# Reading a minibinder interface on 7,8-dihydroneopterin aldolase

An isoleucine in a loop near the end of the target's chain offers a binder two things at once: a greasy side chain to lean against and a backbone available for hydrogen bonds. Beside it, helices present a mixture of hydrophobic and charged residues. The target is 7,8-dihydroneopterin aldolase from Rhodospirillales, an enzyme of folate biosynthesis.

Target sequence: MSTRNAPVIKPLHHTELSPAIRHVFVRDLVVSARVGVYDHERANPQRVRINLDLSVREATGPLDDCLDNVLCYEQIIVKVRSIAHDGHVNLVETMAERIAAICLQDRRVASVRVRVEKLDVFADAASVGVEIERTSIFS

Our starting point is a minibinder of 63 residues that meets this surface with two helices.

Starting binder sequence: QSIFERRKNALYRMLAEGYMAVERIAREAPAKLEAAKEAYLEFSDVVDRLIDEVKEAERRARQ

Predicted complex (target, then binder):
Amino acid sequence: MSTRNAPVIKPLHHTELSPAIRHVFVRDLVVSARVGVYDHERANPQRVRINLDLSVREATGPLDDCLDNVLCYEQIIVKVRSIAHDGHVNLVETMAERIAAICLQDRRVASVRVRVEKLDVFADAASVGVEIERTSIFS
Amino acid sequence: QSIFERRKNALYRMLAEGYMAVERIAREAPAKLEAAKEAYLEFSDVVDRLIDEVKEAERRARQ
């Protein structure tokens, strides 16, 4: 029996078989940012490490070895640097939320996981920070 | 930090803050969500074009 009639069809079910997702990631991007509530954190940048994992909806056509057909991690990094360098924030959570939002602004991005770590806070901890996961408002 | 970088940073912040505002509307006033999405898409198109203009002005200034 043909599986084409199984679900949905209404039609949508059949044509909504899981679309392909490509994972795009950025590992250990270190930026200089002013983050935190203490006076020295407002006045001076500190090292912040950022990790991103994006779930990106694949285009339906061939890639043709062309950058215009895929989400480019260089463009992601440019946007993340802009968010991190834009003034001061009190909380790493605020930076993480803004980074997630600028990634999700690209309609090809279905979801993102963002980790933001302060590297210079404690001598005996490699980092402290937050990790958040967000899904597209357009999905 | 150059004037071009400051302009780009502010425009990217506007895109992020606008997106986050629609996320808040999704939680707090879902009856308004579709209108908010549409307004954000129109806004973000304008901001994306402004970012491109800043990038082009920066390239011309380096020549």

Every structure and every change in binding here comes from a computer's assessment of predicted interfaces, and none is measured. Mutations always refer to the binder. Each design is built from and compared with the best design so far, which at first is the starting sequence.

## Design 1: p.Asn9Arg

Q: Binder Asn9, in helix 1, hydrogen-bonds to target Ser82 and rests against Ser82 and Asp86. True or false: with p.Asn9Arg, the binder is no longer predicted to bind as well as the starting sequence?

A: True, it is predicted to bind less well, so Asn9 stays. The arginine reaches target His85 and Asp86 but gives up Ser82. The short amide probably suits that nearby hydroxyl better than a long, charged side chain does.

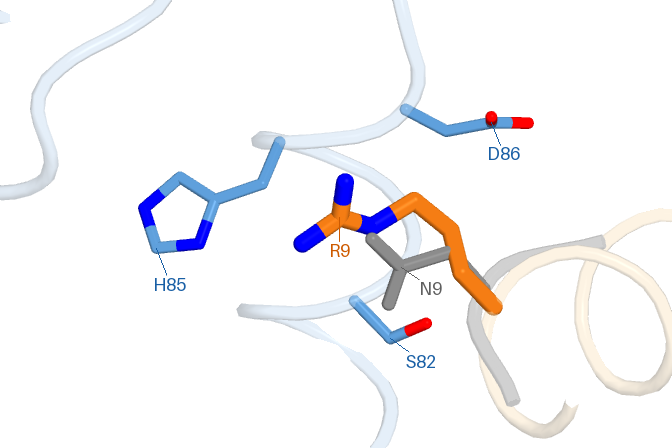
The p.Asn9Arg site, with the old side chain in gray, the new one in orange, and target Ser82, His85 and Asp86 in blue. Here and below, any dashes link polar atoms that lie close in one sampled model; the text counts only contacts that most of the models share.

## Design 2: p.Met20His

Q: Binder Met20, in helix 1, lies against target Glu97, Arg98 and Ala101. Imagine a version that differs only by p.Met20His. How would its affinity compare?

A: Its predicted affinity is far lower, and we keep methionine. The model cannot place this binder reliably. Flexible, nonpolar methionine may follow the alanine and the carbon stems of the charged residues in a way a rigid, polar ring cannot.

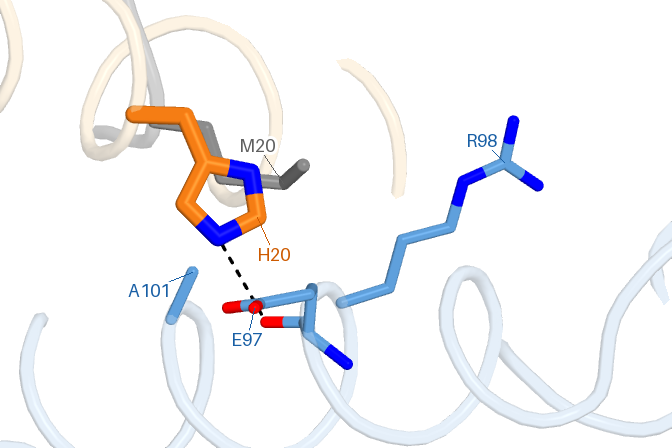
The p.Met20His site with target Glu97, Arg98 and Ala101.

## Design 3: p.Val22Ala and p.Asp48Ala

Q: Binder Val22, in helix 1, touches target Ile137, the loop isoleucine. Binder Asp48, in helix 2, hydrogen-bonds to target Gln105. Can you tell me whether p.Val22Ala with p.Asp48Ala weakens or strengthens the grip?

A: The pair greatly weakens the predicted grip and is dropped. No dependable bound arrangement emerges. Alanine would shorten a hydrophobic contact and remove a hydrogen bond, but we cannot divide the cost between them.

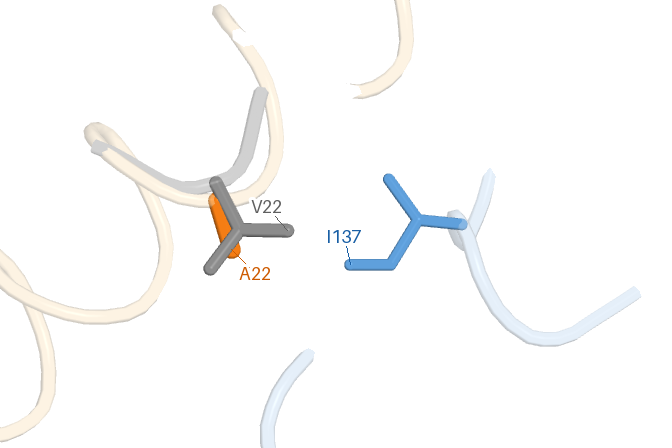
The p.Val22Ala site beside target Ile137.

## Design 4: p.Asn9Tyr and p.Met20Asn

Q: Binder Asn9 meets target Ser82 and Asp86, while binder Met20 covers target Glu97, Arg98 and Ala101. True or false: with p.Asn9Tyr and p.Met20Asn, predicted binding falls short of the best design so far?

A: True, and by a wide margin, so neither is kept. The binder's placement becomes uncertain. Extra bulk at position 9 could be responsible, as could a short, polar residue at position 20.

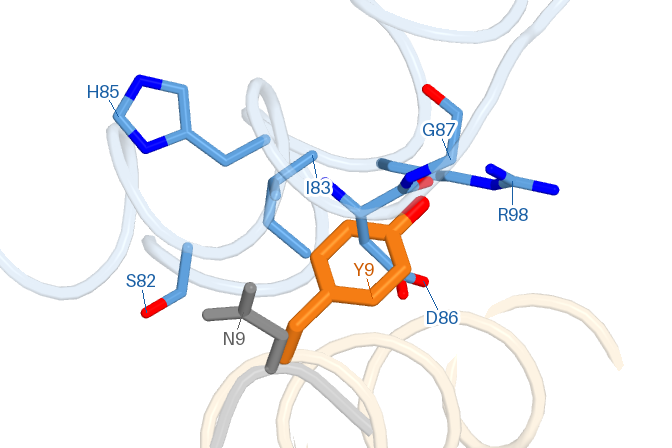
The p.Asn9Tyr site, with the variant laid onto the earlier design's pose, among target residues including Ser82, His85 and Asp86.

## Design 5: p.Asn9Arg and p.Tyr12Ile

Q: Binder Asn9 bonds to target Ser82, and one helical turn along, binder Tyr12 lies across target Lys79, Ser82 and Ile102. Imagine p.Asn9Arg together with p.Tyr12Ile. What happens to affinity?

A: Computed affinity drops steeply, with no trustworthy structure to inspect, and we leave both behind. The arginine alone costs less, so the isoleucine appears to add harm, perhaps because its branched side chain cannot span the surface that the ring covers.

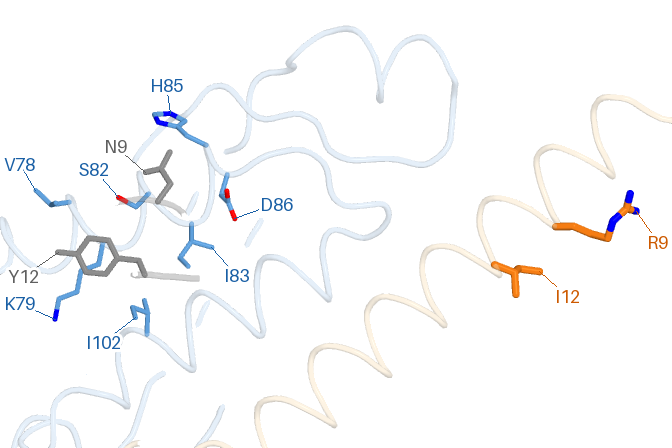
The p.Tyr12Ile and p.Asn9Arg sites, with the variant laid onto the earlier design's pose, near target Lys79, Ser82, Asp86 and Ile102.

## Design 6: p.Asn9Tyr

Q: Return to binder Asn9, next to target Ser82 and Asp86. Would you say p.Asn9Tyr by itself weakens or strengthens the hold?

A: It sharply weakens the modelled hold, and no convincing complex forms. Asn9 stays. This mutation is therefore enough for a loss like that in design 4. Both arginine and tyrosine fare worse than asparagine, suggesting that the position suits a compact hydrogen-bonding residue.

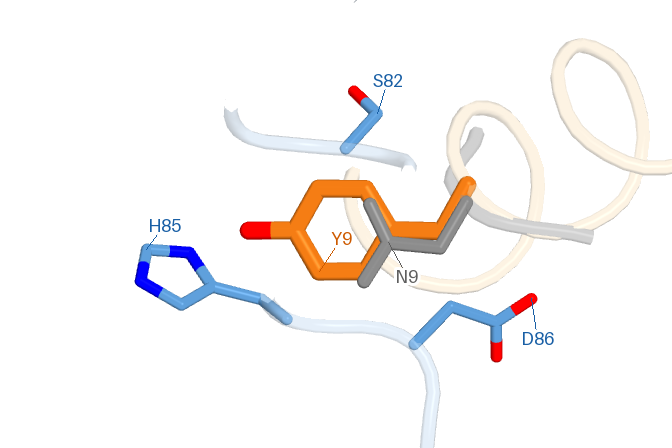
The p.Asn9Tyr site with target Ser82, His85 and Asp86.

## Design 7: p.Ala10Glu and p.Tyr12Phe

Q: In helix 1, binder Ala10 only grazes target Asp86, while binder Tyr12 contacts target Lys79, Ser82 and Ile102. True or false: p.Ala10Glu with p.Tyr12Phe lowers predicted binding?

A: True, the predicted loss is large, and the pair is set aside. The model settles on no clear docking. Glutamate might repel target Asp86, or the tyrosine hydroxyl might matter; this design cannot separate the two.

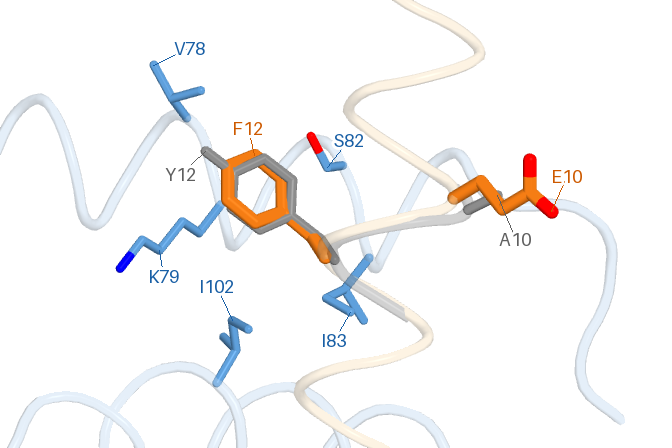
The p.Tyr12Phe and p.Ala10Glu sites with target residues including Lys79, Ser82 and Ile102.

## Design 8: p.Lys37Gln

Q: Binder Lys37, in helix 2, lies along target Ile137 and Phe138 and hydrogen-bonds to the Ile137 backbone. Picture a binder differing only by p.Lys37Gln. How does its affinity compare?

A: Expected affinity is much lower, so lysine remains. The bound position is unresolved. Glutamine can also donate a hydrogen bond, but it may lack the length to reach the backbone while lying along the loop's hydrophobic side chains.

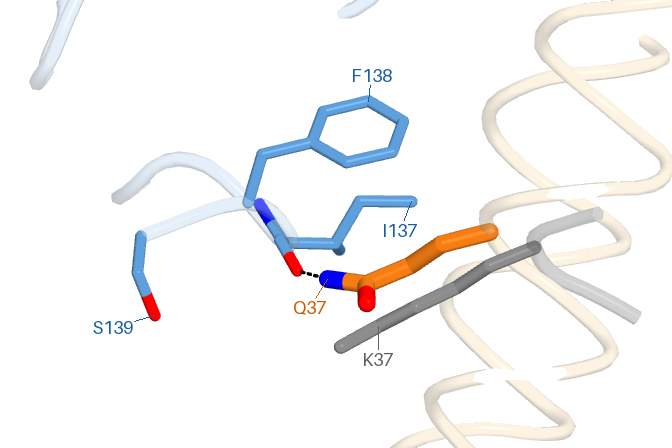
The p.Lys37Gln site with target Ile137, Phe138 and Ser139.

## Design 9: p.Ala10Thr and p.Asp48Tyr

Q: Binder Ala10 brushes target Asp86, and binder Asp48 hydrogen-bonds to target Gln105. Can you tell me whether p.Ala10Thr with p.Asp48Tyr weakens or strengthens the grip?

A: The pair strengthens the predicted grip, and both mutations carry forward in the new best design so far. Binder Tyr48 touches and hydrogen-bonds to both target Lys79 and Gln105, although binder Leu15 loses its contact with Gln105. The threonine still only brushes Asp86. Tyrosine's longer reach is a plausible explanation, but neither mutation is tested alone.

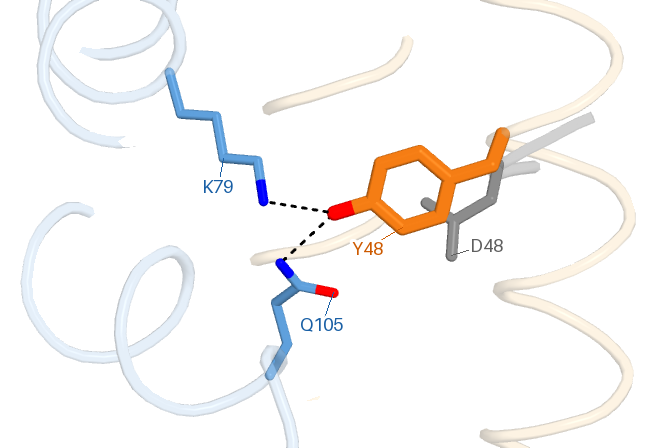
The p.Asp48Tyr site with target Lys79 and Gln105.

## Design 10: p.Glu23Leu and p.Leu41Gln

Q: Binder Glu23, in helix 1, skims target Leu104 and Ile137. Binder Leu41, in helix 2, leans on target Arg107 and Phe138. True or false: with p.Glu23Leu and p.Leu41Gln, predicted binding falls below the best design so far?

A: False; it is predicted to bind about as well, and neither mutation is adopted. The new leucine settles against target Ile137, while the glutamine trades Leu41's packing for a hydrogen bond to target Arg107. The effects may cancel, or both may be small.

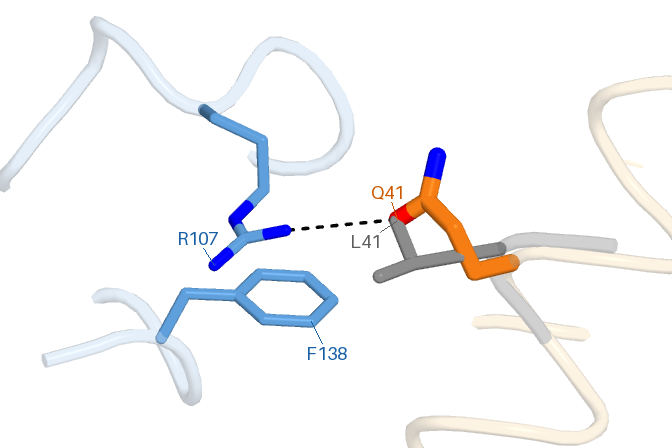
The p.Leu41Gln site with target Arg107 and Phe138.

## Design 11: p.Tyr12Glu and p.Tyr19Lys

Q: Binder Tyr12 covers target Lys79, Ser82 and Ile102. Binder Tyr19, also in helix 1, nestles among target Ala101, Leu104, Gln105, Ile137 and Phe138, hydrogen-bonding to the Ile137 backbone. Imagine p.Tyr12Glu with p.Tyr19Lys. Where does affinity go?

A: Predicted affinity falls a long way, and both tyrosines stay. No reliable complex is available to explain it. Replacing rings with charges beside hydrophobic surfaces is probably costly, though each mutation's share is unknown.

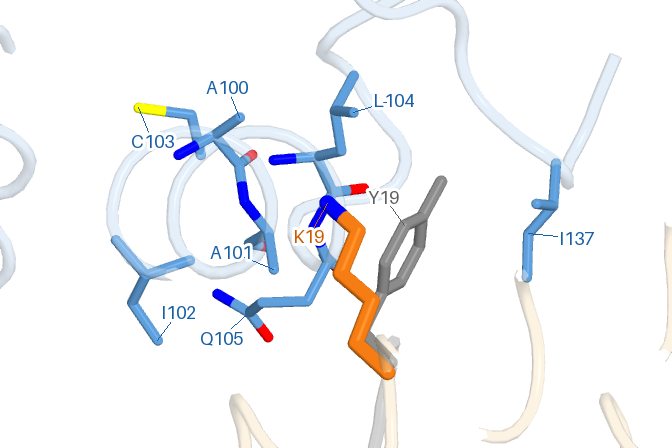
The p.Tyr19Lys site, with the variant laid onto the earlier design's pose, near target Ala101, Leu104, Gln105 and Ile137.

## Design 12: p.Tyr12Ser

Q: Consider binder Tyr12 alone, against target Lys79, Ser82 and Ile102. Does p.Tyr12Ser loosen or tighten the hold?

A: It greatly loosens the computed hold and is not kept. Serine touches and hydrogen-bonds to target Lys79 but misses Ser82 and Ile102, and binder Asn9 loses its contacts too. Binder Arg13 gains a hydrogen bond to target Ser82 and binder Tyr40 meets target Phe138, evidently without compensating. The ring probably helps seat this stretch of helix 1.

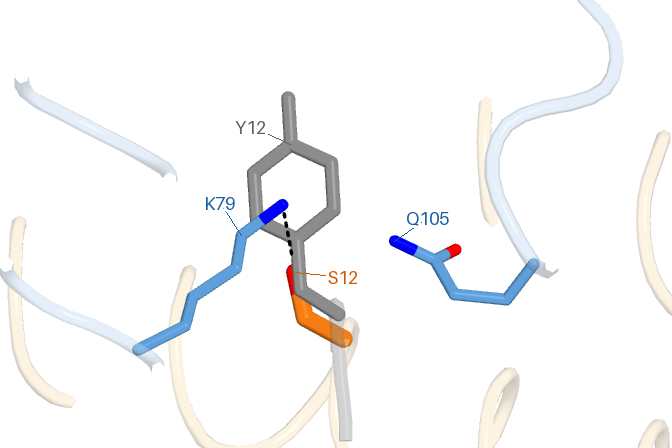
The p.Tyr12Ser site, with the old binder laid onto the new pose, beside target Lys79 and Gln105.

## Design 13: p.Tyr19Leu

Q: Binder Tyr19 bridges the target helix at Ala101, Leu104 and Gln105 and the loop at Ile137 and Phe138. True or false: with p.Tyr19Leu, the binder is no longer expected to bind as well?

A: True, it is expected to bind far less well, and we retain tyrosine. The model is unsure where the binder sits. Hydrophobicity alone seems insufficient, since leucine has neither the flat ring nor the hydroxyl that reaches the loop backbone.

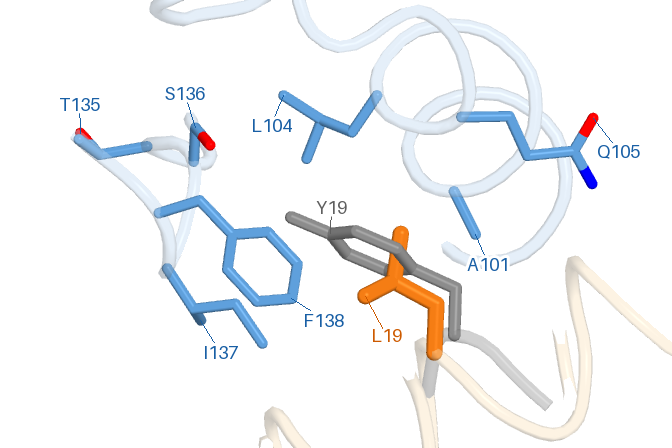
The p.Tyr19Leu site with target residues including Ala101, Leu104, Gln105, Ile137 and Phe138.

## Design 14: p.Glu23Gln

Q: Binder Glu23 makes only glancing contact with target Leu104 and Ile137. Imagine changing the best design so far by p.Glu23Gln alone. How would affinity compare?

A: Predicted affinity is higher, and Gln23 joins Thr10 and Tyr48 in the best design so far. The glutamine just grazes target Leu104, Arg134 and Ile137, while binder Arg13 now touches target Arg98 despite their like charges. These contacts do not explain the gain. Removing a negative charge may help, since Glu23 lies near target Glu97 in the starting complex. However, neutral leucine brings no net gain in design 10, where a second mutation clouds the comparison.

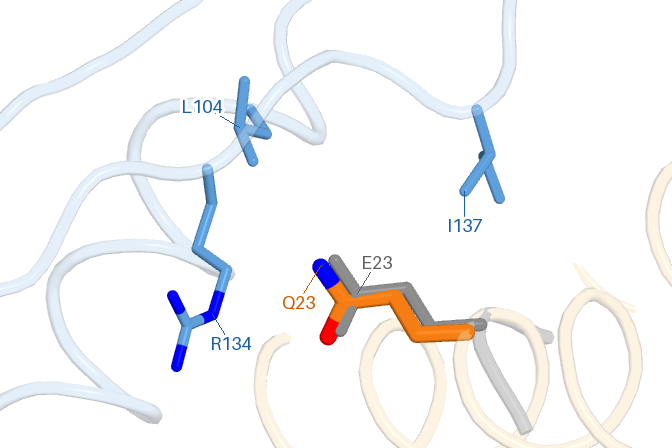
The p.Glu23Gln site with target Leu104, Arg134 and Ile137.

## Design 15: p.Leu15Tyr

Q: Binder Leu15, in helix 1, makes a hydrophobic contact with target Ile102. Would you say p.Leu15Tyr weakens or strengthens the grip?

A: It severely weakens the predicted grip, so leucine stays. Without a credible bound structure, we can only infer that a longer, polar-tipped ring fits poorly where leucine meets the isoleucine.

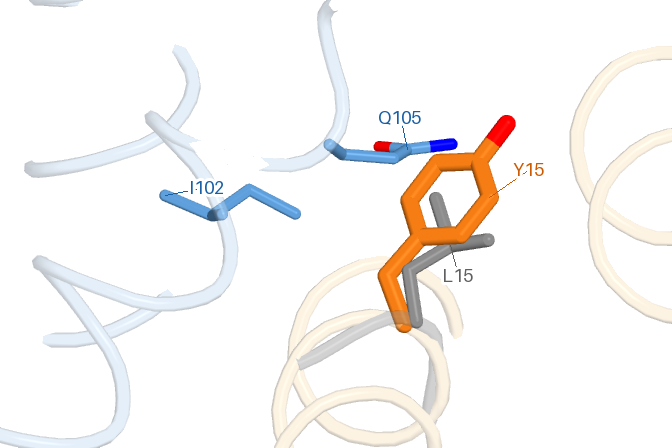
The p.Leu15Tyr site with target Ile102 and Gln105.

## Design 16: p.Lys32Glu

Q: Binder Lys32, in helix 2, has no lasting contact with the target. True or false: with p.Lys32Glu, predicted binding falls short of the best design so far?

A: False; modelled binding is essentially unchanged, and the mutation is not carried forward. Glutamate likewise finds no consistent partner, which probably explains why even a charge reversal is tolerated.

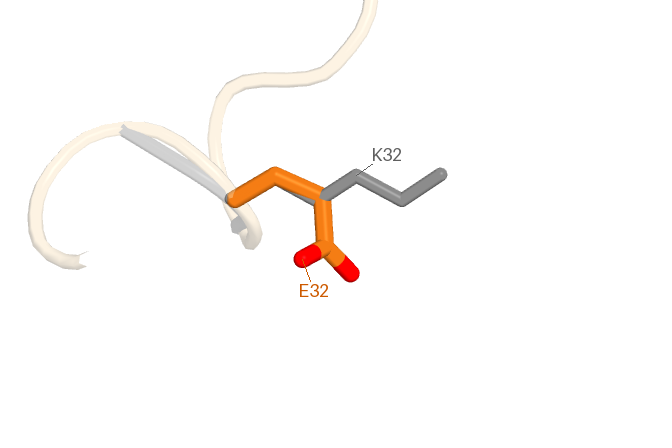
The p.Lys32Glu site, with no target residue close enough to be drawn.

## Design 17: p.Tyr12Phe and p.Arg13Gln

Q: Binder Tyr12 now rests on target Lys79 and Ser82. Its neighbor Arg13 forms a salt bridge with target Asp86 and touches target Arg98. Picture p.Tyr12Phe with p.Arg13Gln. How does affinity compare?

A: Computed affinity is lower, and neither is kept. Phenylalanine contacts target Lys79, Ser82 and Ile102, but glutamine only skims target Ile83, Asp86 and Arg98. Elsewhere, binder Ala16 loses target Arg98 and binder Leu41 gains target Arg107. The missing salt bridge is a reasonable suspect, although the missing hydroxyl may also count.

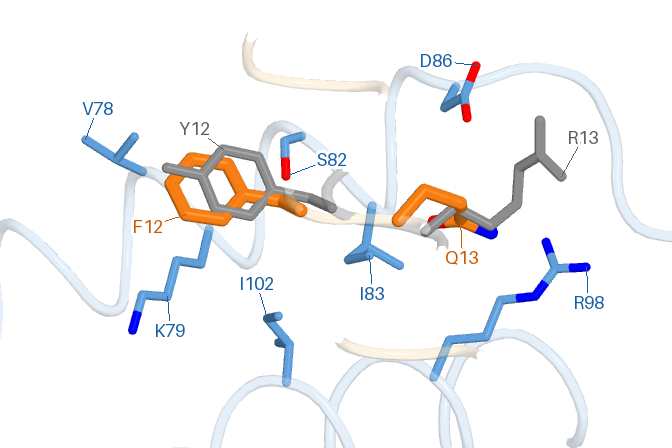
The p.Tyr12Phe and p.Arg13Gln sites with target residues including Lys79, Ser82, Asp86, Arg98 and Ile102.

## Design 18: p.Gln1Leu and p.Tyr19His

Q: Binder Gln1, in the loop at the chain's tip, scarcely reaches target His85. Binder Tyr19 sits between the target helix around Leu104 and the Ile137 loop. Can you tell me whether p.Gln1Leu with p.Tyr19His weakens or strengthens the hold?

A: The pair weakens the predicted hold and is dropped. Leucine remains marginal at target His85. The new histidine retains target Ala101, Leu104 and Ile137 but loses Gln105, Phe138 and the backbone hydrogen bond. A smaller ring may do only part of tyrosine's job, though its effect is not isolated here.

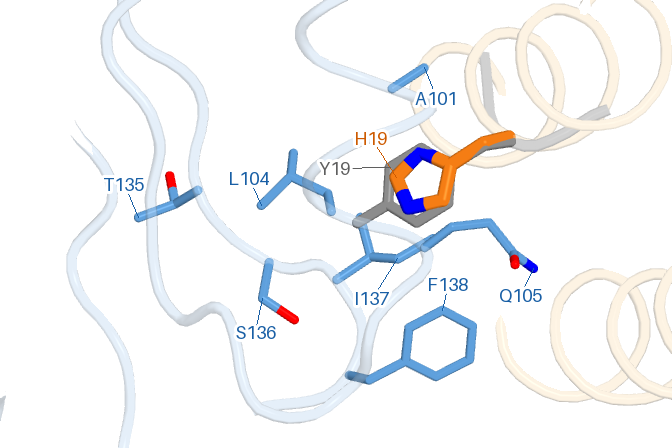
The p.Tyr19His site with target residues including Ala101, Leu104, Gln105, Ile137 and Phe138.

## What this target wants from a binder

The best design overall is design 14, carrying p.Ala10Thr, p.Glu23Gln and p.Asp48Tyr. It is predicted to bind far better than the starting sequence, and its interface is modelled with confidence.

Final binder sequence: QSIFERRKNTLYRMLAEGYMAVQRIAREAPAKLEAAKEAYLEFSDVVYRLIDEVKEAERRARQ

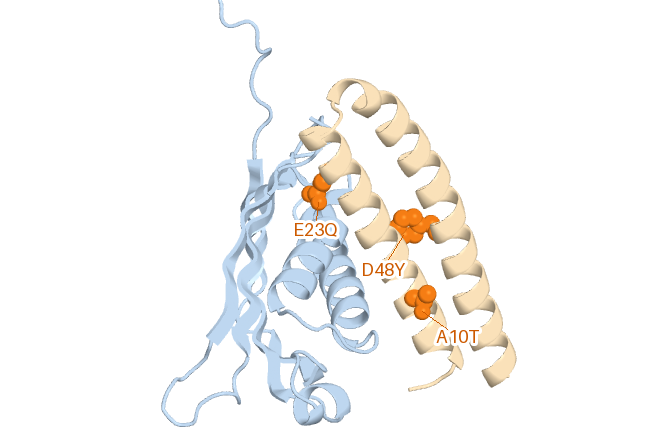
The whole final complex, with the target in pale blue, the binder in pale orange, and side chains that differ from the start as orange spheres.

Binder helix 1 carries most of the interface. The predictions favor tyrosine at position 19 to span the target's helix and Ile137 loop, tyrosine at 12 to cover target Lys79 and Ser82, and nonpolar leucine and methionine at 15 and 20. Beside these, they favor compact Asn9 at target Ser82 and, less certainly, Arg13 opposite target Asp86. The salt bridge from binder Glu17 to target Arg98 persists but is untested.

On helix 2, the predictions favor the long Lys37 reaching the target's loop backbone, and Tyr48, tested only alongside Thr10, linking target Lys79 and Gln105. At the rim of the interface, they prefer glutamine to glutamate at binder position 23, while position 32 tolerates either charge.

The changes to avoid, according to these predictions, are large residues at binder position 9, tyrosine at 15, polar replacements at 20, a shorter neutral side chain at 37, and smaller substitutes for the tyrosines at 12 and 19.